Client: How does a small helical binder satisfy a surface where aromatic rings, which favor nonpolar company, lie among acidic side chains that need water or polar partners? That is the problem posed by this site on a lipocalin-like domain-containing protein from Flavobacterium.

The target sequence is: MKSKILLLMLIFILFSCKKRDELGLTNPKKKWVYYDSDNKFDKDSSEFITYLKFDNNGKCVNYFFNGNQYNAYMEWEFTKSDSILKISDNKFLITKIYNDSILMKDLKYNRKVKFLNWNILEK

The starting minibinder, 78 residues long, is: MDEKEKKALELFEEMKEKVLATDDESEQRKAVKEFLREALKVLNGGDPFKAMRIVVAYLKSFDHPVVQRLVKRLPFLQ

A model of the two together, with the target as the first chain:
Amino acid sequence: MKSKILLLMLIFILFSCKKRDELGLTNPKKKWVYYDSDNKFDKDSSEFITYLKFDNNGKCVNYFFNGNQYNAYMEWEFTKSDSILKISDNKFLITKIYNDSILMKDLKYNRKVKFLNWNILEK
Amino acid sequence: MDEKEKKALELFEEMKEKVLATDDESEQRKAVKEFLREALKVLNGGDPFKAMRIVVAYLKSFDHPVVQRLVKRLPFLQ
Repeated sequence: MKSKILLLMLIFILFSCKKRDELGLTNPKKKWVYYDSDNKFDKDSSEFITYLKFDNNGKCVNYFFNGNQYNAYMEWEFTKSDSILKISDNKFLITKIYNDSILMKDLKYNRKVKFLNWNILEK
Repeated sequence: MDEKEKKALELFEEMKEKVLATDDESEQRKAVKEFLREALKVLNGGDPFKAMRIVVAYLKSFDHPVVQRLVKRLPFLQ
């Protein structure tokens, strides 16, 4: 086996060791729908919704529900010491963390908001 | 108003024309879906939360029963 191939594998492994996600955002089975209302989701509206996917490399992106990416990759970071989740230029104060929901305050608009995993919005 | 927001407004005006040109709710819903999708793509620039609020604000401003029924079911509406 060429030493260049082994070096590439080692470099790949090192790049795969990224930030730990204390919020559970990076779970590949989860699609995070942004909510700033208490309206119940209606499956007739599913084709109008976008969702966020987060990766372990500090990147996230919105998708249309057909799976097409709708924006460029954004930076994200969670700082445990102040409970601030940053997504691009937006800051959210995390208030409660559950398996399929994350309750927070949008600090730009001073509003209660949440991420809900798509699985709990389906019937 | 920046260039992306001007384009989104143009898409909104086109959507309104399509909705008003038909009595068929299925075609009206299709026009709204196309607007949402295309306007979000155009507003893609680094703040998807702002983009969604802009699009929903446009939809809320259009006093049409089919459009308002859809808007009430979106996560950004109260």

Consultant: It has to cover the rings without stranding the charges, and it approaches them with its second, third and fourth helices and adjoining loops. Every structure and binding effect we discuss is a computed prediction, not a measurement. Each mutant is made from the best design so far, the incumbent, and compared with it.

Client: What happens with leucine in place of Phe76, in the binder's tail?

Consultant: The replacement is predicted to be neutral. Leucine rests against the target's Tyr34 as phenylalanine does, and the binder's Leu77 gains a contact with target Asn39. An aromatic ring seems unnecessary here. The starting design remains the incumbent.

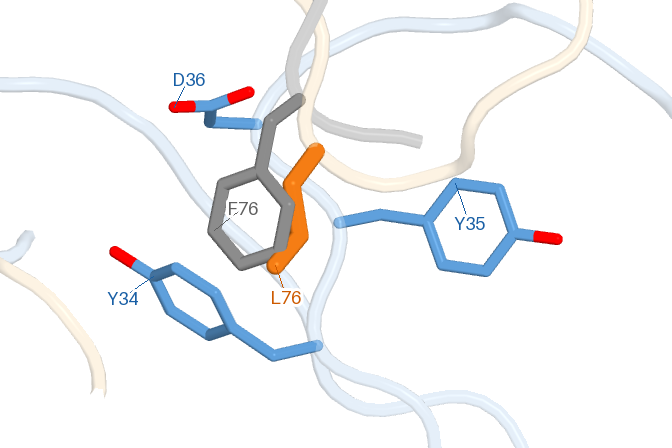
Leucine (orange) in place of Phe76 (gray), with target residues Tyr34, Tyr35 and Asp36 in blue. Each close-up shows one of several predicted models, with close polar atoms joined by dashes; the text counts only contacts that most of the models share.

Client: And lysine in place of Arg37, on the second helix?

Consultant: Predicted binding is about the same, so the incumbent stays. Both side chains are long and positive, and both lie against the target's Phe64. The binder's Arg53 loses its hydrogen bond to target Tyr34, at no evident cost.

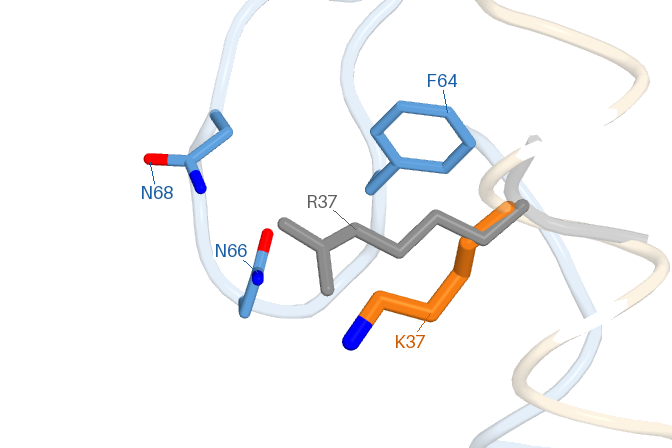
Lysine in place of Arg37, with target Phe64, Asn66 and Asn68.

Client: What about glutamate in place of Arg37?

Consultant: This mutant is a better predicted binder and becomes the incumbent. Glutamate touches the target's Phe64 just as arginine does, so the contacts do not explain the gain. Since lysine makes no difference, the reversal of charge may be what matters, but that is an inference.

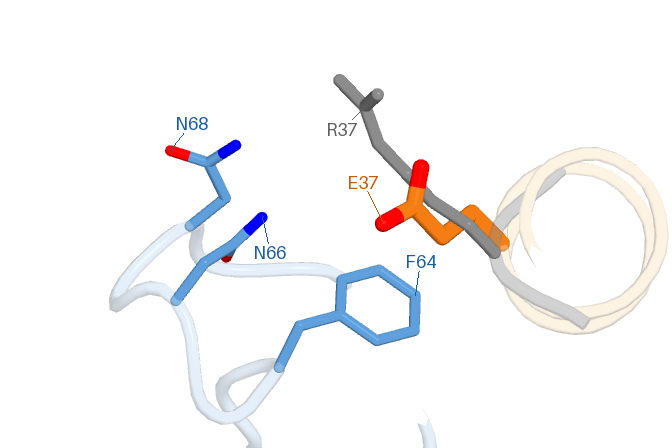
Glutamate in place of Arg37, with target Phe64, Asn66 and Asn68.

Client: With Glu37 carried forward, how does asparagine in place of Leu70, on the fourth helix, fare?

Consultant: It is predicted to be deleterious, and leucine stays. Asparagine still reaches the target's Phe48, but a small polar amide is probably a worse partner for that ring than leucine's hydrocarbon. The binder's Arg29 also loses contact with that phenylalanine, while its Gln78 gains a contact with target Arg111.

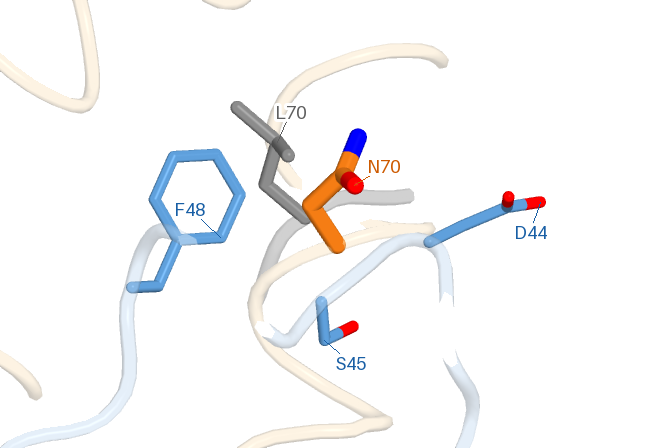
Asparagine in place of Leu70, with target Asp44, Ser45 and Phe48.

Client: What does tyrosine in place of Leu40 do on the second helix?

Consultant: The prediction is neutral, so it is not kept. Tyrosine preserves leucine's contacts with the target's Phe64 and Tyr70 and also reaches its Thr50. There appears to be room for a ring, but no reward for the extra bulk.

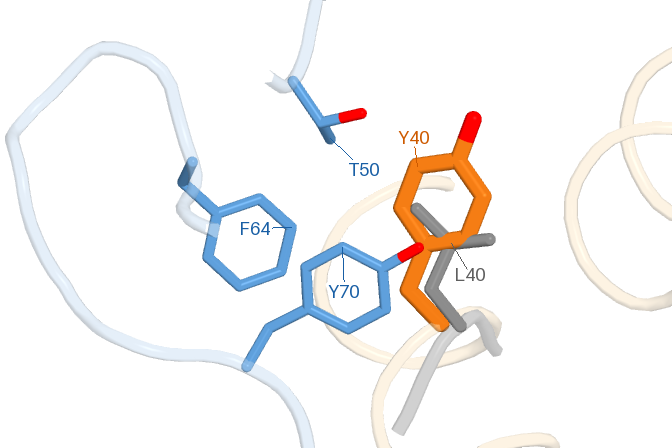
Tyrosine in place of Leu40, with target Thr50, Phe64 and Tyr70.

Client: And serine in place of Leu74, just past the fourth helix?

Consultant: This mutant is neither a better nor a poorer predicted binder, and the incumbent stands. Serine gives up leucine's contact with target Phe48, and the binder's Lys33 no longer leans on target Glu47. The hydrogen bond from position 74 to target Asn39 survives. It uses the binder's backbone, which may be why the side chain is dispensable.

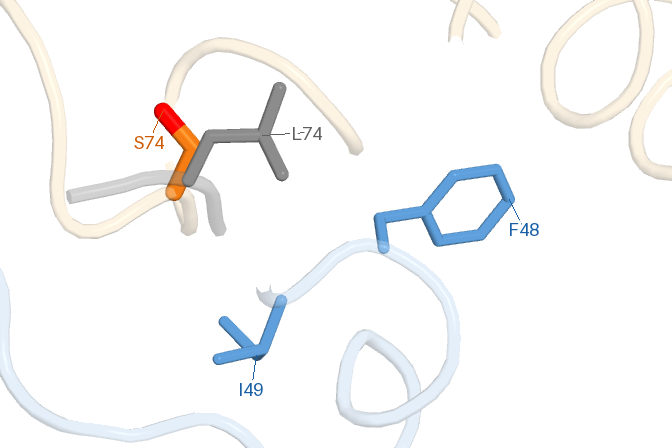
Serine in place of Leu74, with target Phe48 and Ile49.

Client: One residue along the tail, what about lysine in place of Pro75?

Consultant: That is predicted to be strongly deleterious and is dropped. Proline sits against the target's Tyr35, while its backbone hydrogen-bonds to target Asp36 and Ser37. The mutant cannot be placed reliably on the target, so its contacts are unknown. Proline's ring may hold the tail in a shape that flexible lysine cannot maintain.

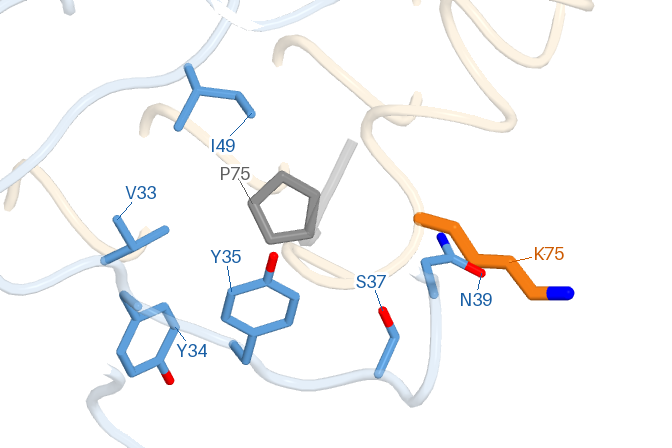
Lysine in place of Pro75, laid onto the earlier design's pose, with target Tyr35, Ser37 and neighboring residues.

Client: How does isoleucine in place of Phe76 compare?

Consultant: It leaves predicted binding essentially unchanged, so phenylalanine remains. Isoleucine keeps the contact with target Tyr34 and adds one with target Asp36. Together with the leucine mutant, this suggests that several sizeable hydrophobic side chains serve equally well.

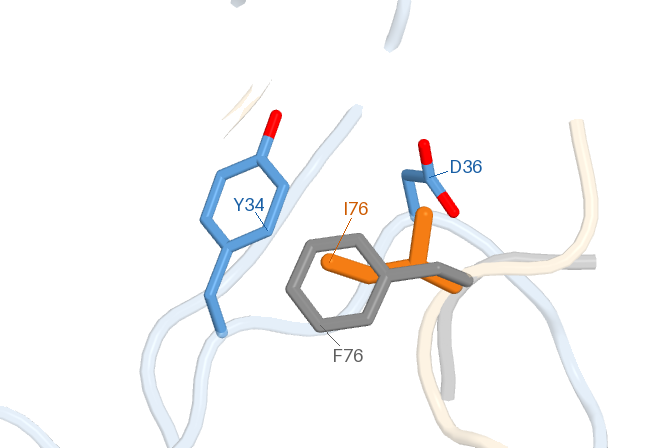
Isoleucine in place of Phe76, with target Tyr34 and Asp36.

Client: What comes of glutamine in place of Leu70?

Consultant: A poorer predicted binder, which is set aside. Glutamine touches the target's Phe48 as leucine does, and the binder's Arg73 gains a contact with target Ser45, but binder Arg29 again parts from the phenylalanine. Even a longer amide apparently cannot stand in for a nonpolar side chain.

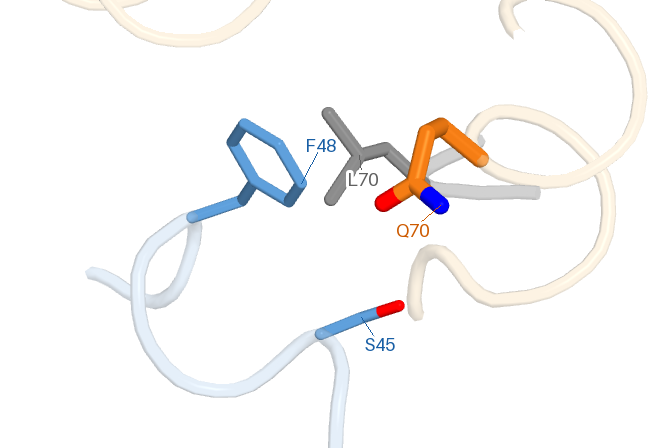
Glutamine in place of Leu70, with target Ser45 and Phe48.

Client: And asparagine in place of Gln78, at the binder's C-terminus?

Consultant: This replacement is predicted to be neutral and is not carried forward. Glutamine's backbone hydrogen-bonds to the target's Arg111, whereas asparagine only grazes that residue. Chain ends are often mobile, so the bond may be worth little.

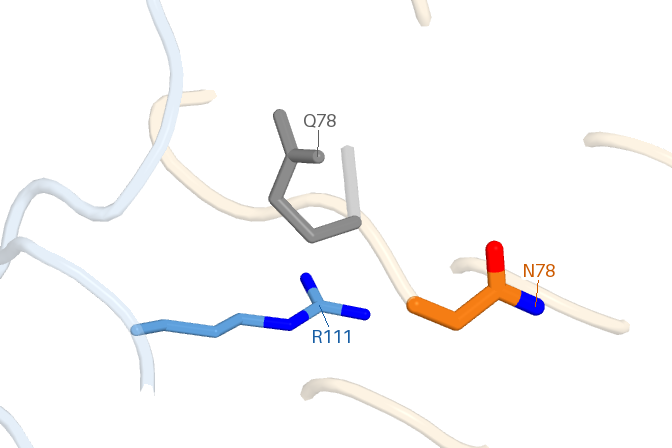
Asparagine in place of Gln78, with the old binder laid onto the new pose beside target Arg111.

Client: What is the outcome for threonine in place of Pro75?

Consultant: The mutant is a far poorer predicted binder, so proline stays. No dependable bound arrangement emerges to compare with proline's hold on target Tyr35, Asp36 and Ser37. Compact, uncharged threonine fails as long, charged lysine does, which points to the loss of proline itself as the likely cause.

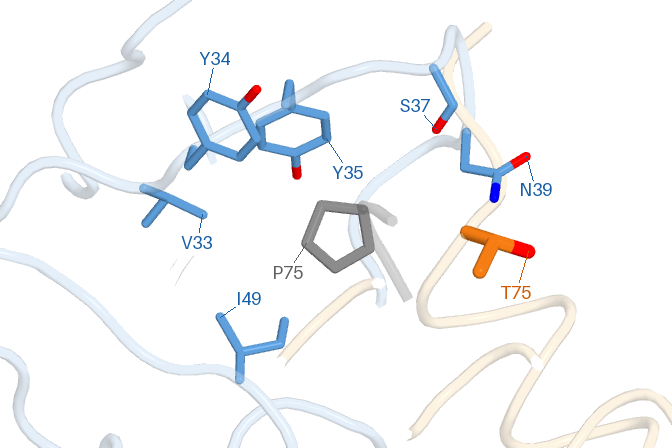
Threonine in place of Pro75, laid onto the earlier design's pose, with target Tyr35, Ser37 and neighboring residues.

Client: How about phenylalanine in place of Leu70?

Consultant: The predicted effect is deleterious, and the incumbent holds. Leucine meets the target's Phe48, but the new ring finds no lasting partner on the target. The binder's Arg29 and Val32 both lose that same target residue, and Arg29 also loses its hydrogen bond to the backbone of target Asp44. Taken with the two amides, this suggests that the position needs leucine's shape as well as its nonpolar character.

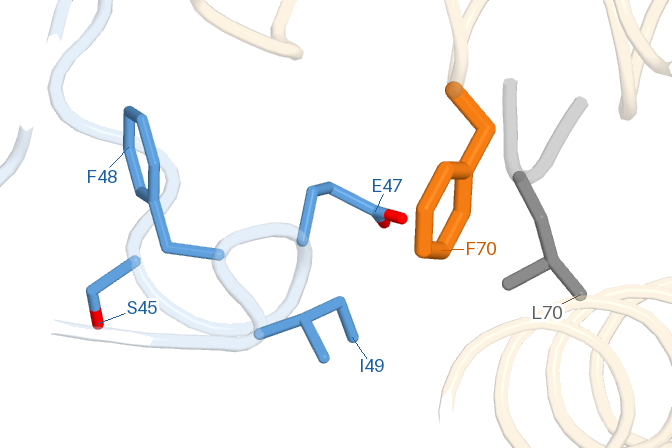
Phenylalanine in place of Leu70, with target Ser45, Glu47, Phe48 and Ile49.

Client: On the same helix, what does histidine in place of Lys72 do?

Consultant: It makes no appreciable difference to predicted binding, and lysine is retained. The lysine's backbone hydrogen-bonds to target Asn39, which histidine scarcely brushes. Neither that bond nor lysine's charge appears essential.

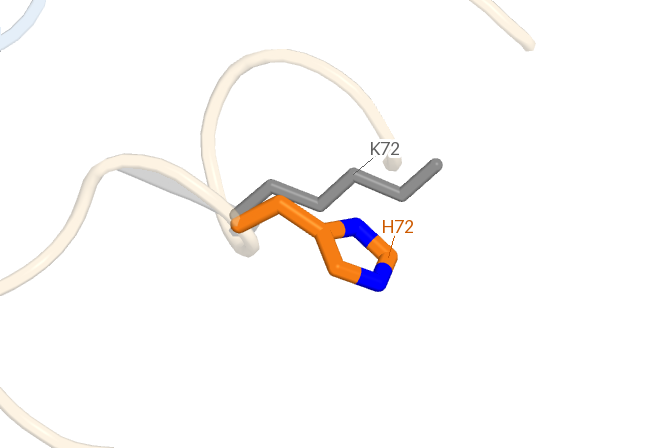
Histidine in place of Lys72, with no target residue close enough to be drawn.

Client: And glutamate in place of Phe49, on the third helix?

Consultant: It is predicted to be severely deleterious and is discarded. Phenylalanine nestles among the target's Tyr34, Leu52, Ile87, Asn90 and Phe92, a largely hydrophobic pocket. With glutamate, the modelled complex is too uncertain to describe. Entering that pocket would presumably strip water from the carboxylate with little compensation, and leave the ring's space poorly filled.

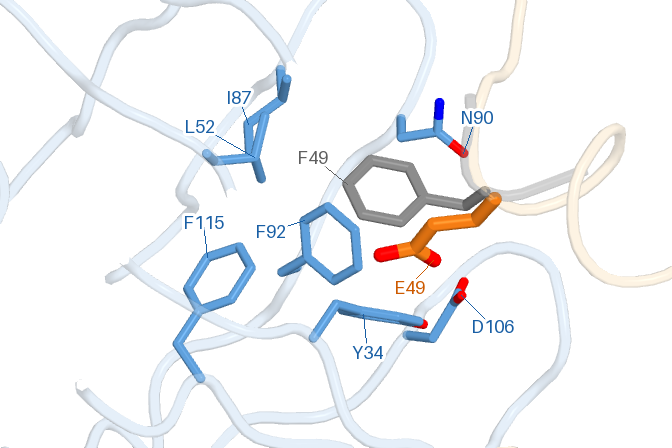
Glutamate in place of Phe49, laid onto the earlier design's pose, with target residues including Tyr34, Leu52, Ile87 and Phe92.

Client: What happens with serine in place of Asn44, in the loop between the second and third helices?

Consultant: The replacement is predicted to be beneficial, and it joins Glu37 in a new incumbent. Asparagine lies against target Asn71, whereas serine lies against target Tyr70. Elsewhere, the binder's Arg29 loses its salt bridge to target Glu47, its Leu36 leaves target Phe48, and its Arg53 loses the hydrogen bond to target Tyr34. A smaller side chain may let the loop settle more comfortably, though the contacts alone do not account for the gain.

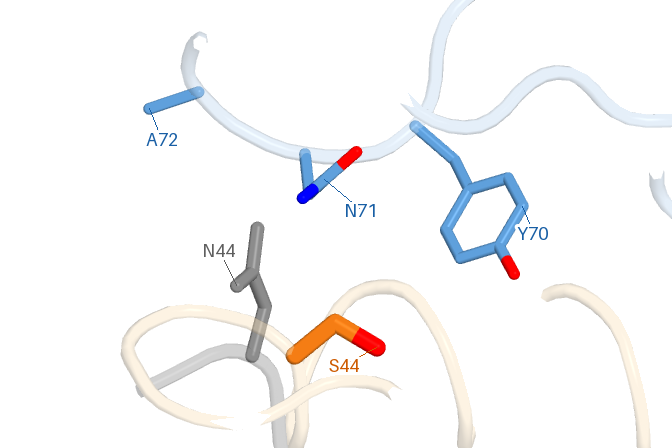
Serine in place of Asn44, with target Tyr70, Asn71 and Ala72.

Client: What about glycine in place of Pro48, at the start of the third helix?

Consultant: This gives a better predicted binder, which takes over as the incumbent. Proline rests on the target's Met74, while glycine only skims that residue and target Asn62 and Tyr70. However, the binder's Phe49 now reaches target Met74, and its Met52 meets target Thr50. Removing the proline ring may let these hydrophobic neighbors seat more closely. The gain comes even though binder Asp47 loses its salt bridge to target Lys108 and approaches the like-charged target Asp89.

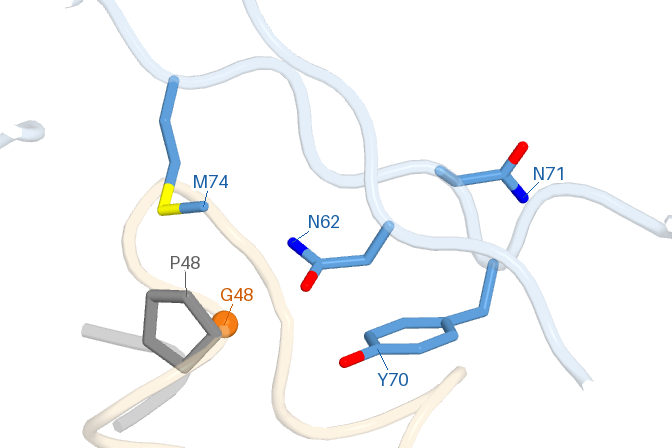
Glycine in place of Pro48, with target Asn62, Tyr70, Asn71 and Met74.

Client: Which design is best overall?

Consultant: The one with glutamate in place of Arg37, serine in place of Asn44 and glycine in place of Pro48. It is a far better predicted binder than the starting design, and its interface is modelled with confidence.

Its sequence is: MDEKEKKALELFEEMKEKVLATDDESEQRKAVKEFLEEALKVLSGGDGFKAMRIVVAYLKSFDHPVVQRLVKRLPFLQ

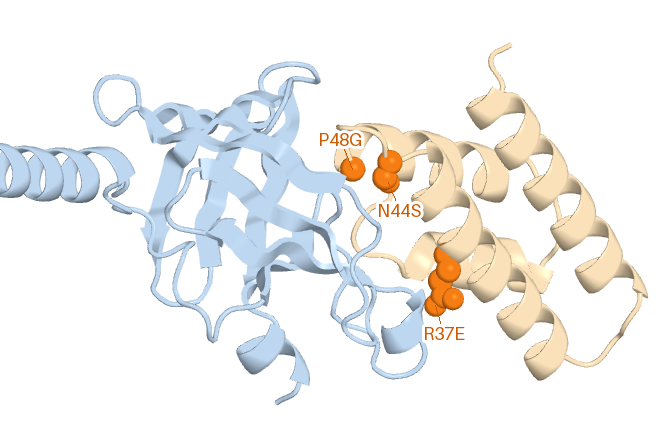
The whole final complex, with the target in pale blue, the binder in pale orange and the side chains that differ from the start as orange spheres.

Client: So what does this target want from a binder?

Consultant: The predictions favor three nonpolar anchors on the binder. Phe49 supplies a large hydrophobic ring for the pocket around target Tyr34, Leu52, Ile87 and Phe92. Pro75 supplies a rigid residue against target Tyr35, with backbone hydrogen bonds to target Asp36 and Ser37. Leu70 supplies a medium-sized aliphatic partner for target Phe48.

Around these anchors, the predictions favor glutamate over a positive side chain at binder position 37, and small residues at 44 and 48, namely serine and glycine. Binder positions 40, 72, 74, 76 and 78 tolerate the replacements tried, although only bulky, largely nonpolar ones are sampled at 40 and 76. The things to avoid, on these predictions, are a carboxylate at position 49, the loss of proline at 75, and either a polar amide or an aromatic ring at 70.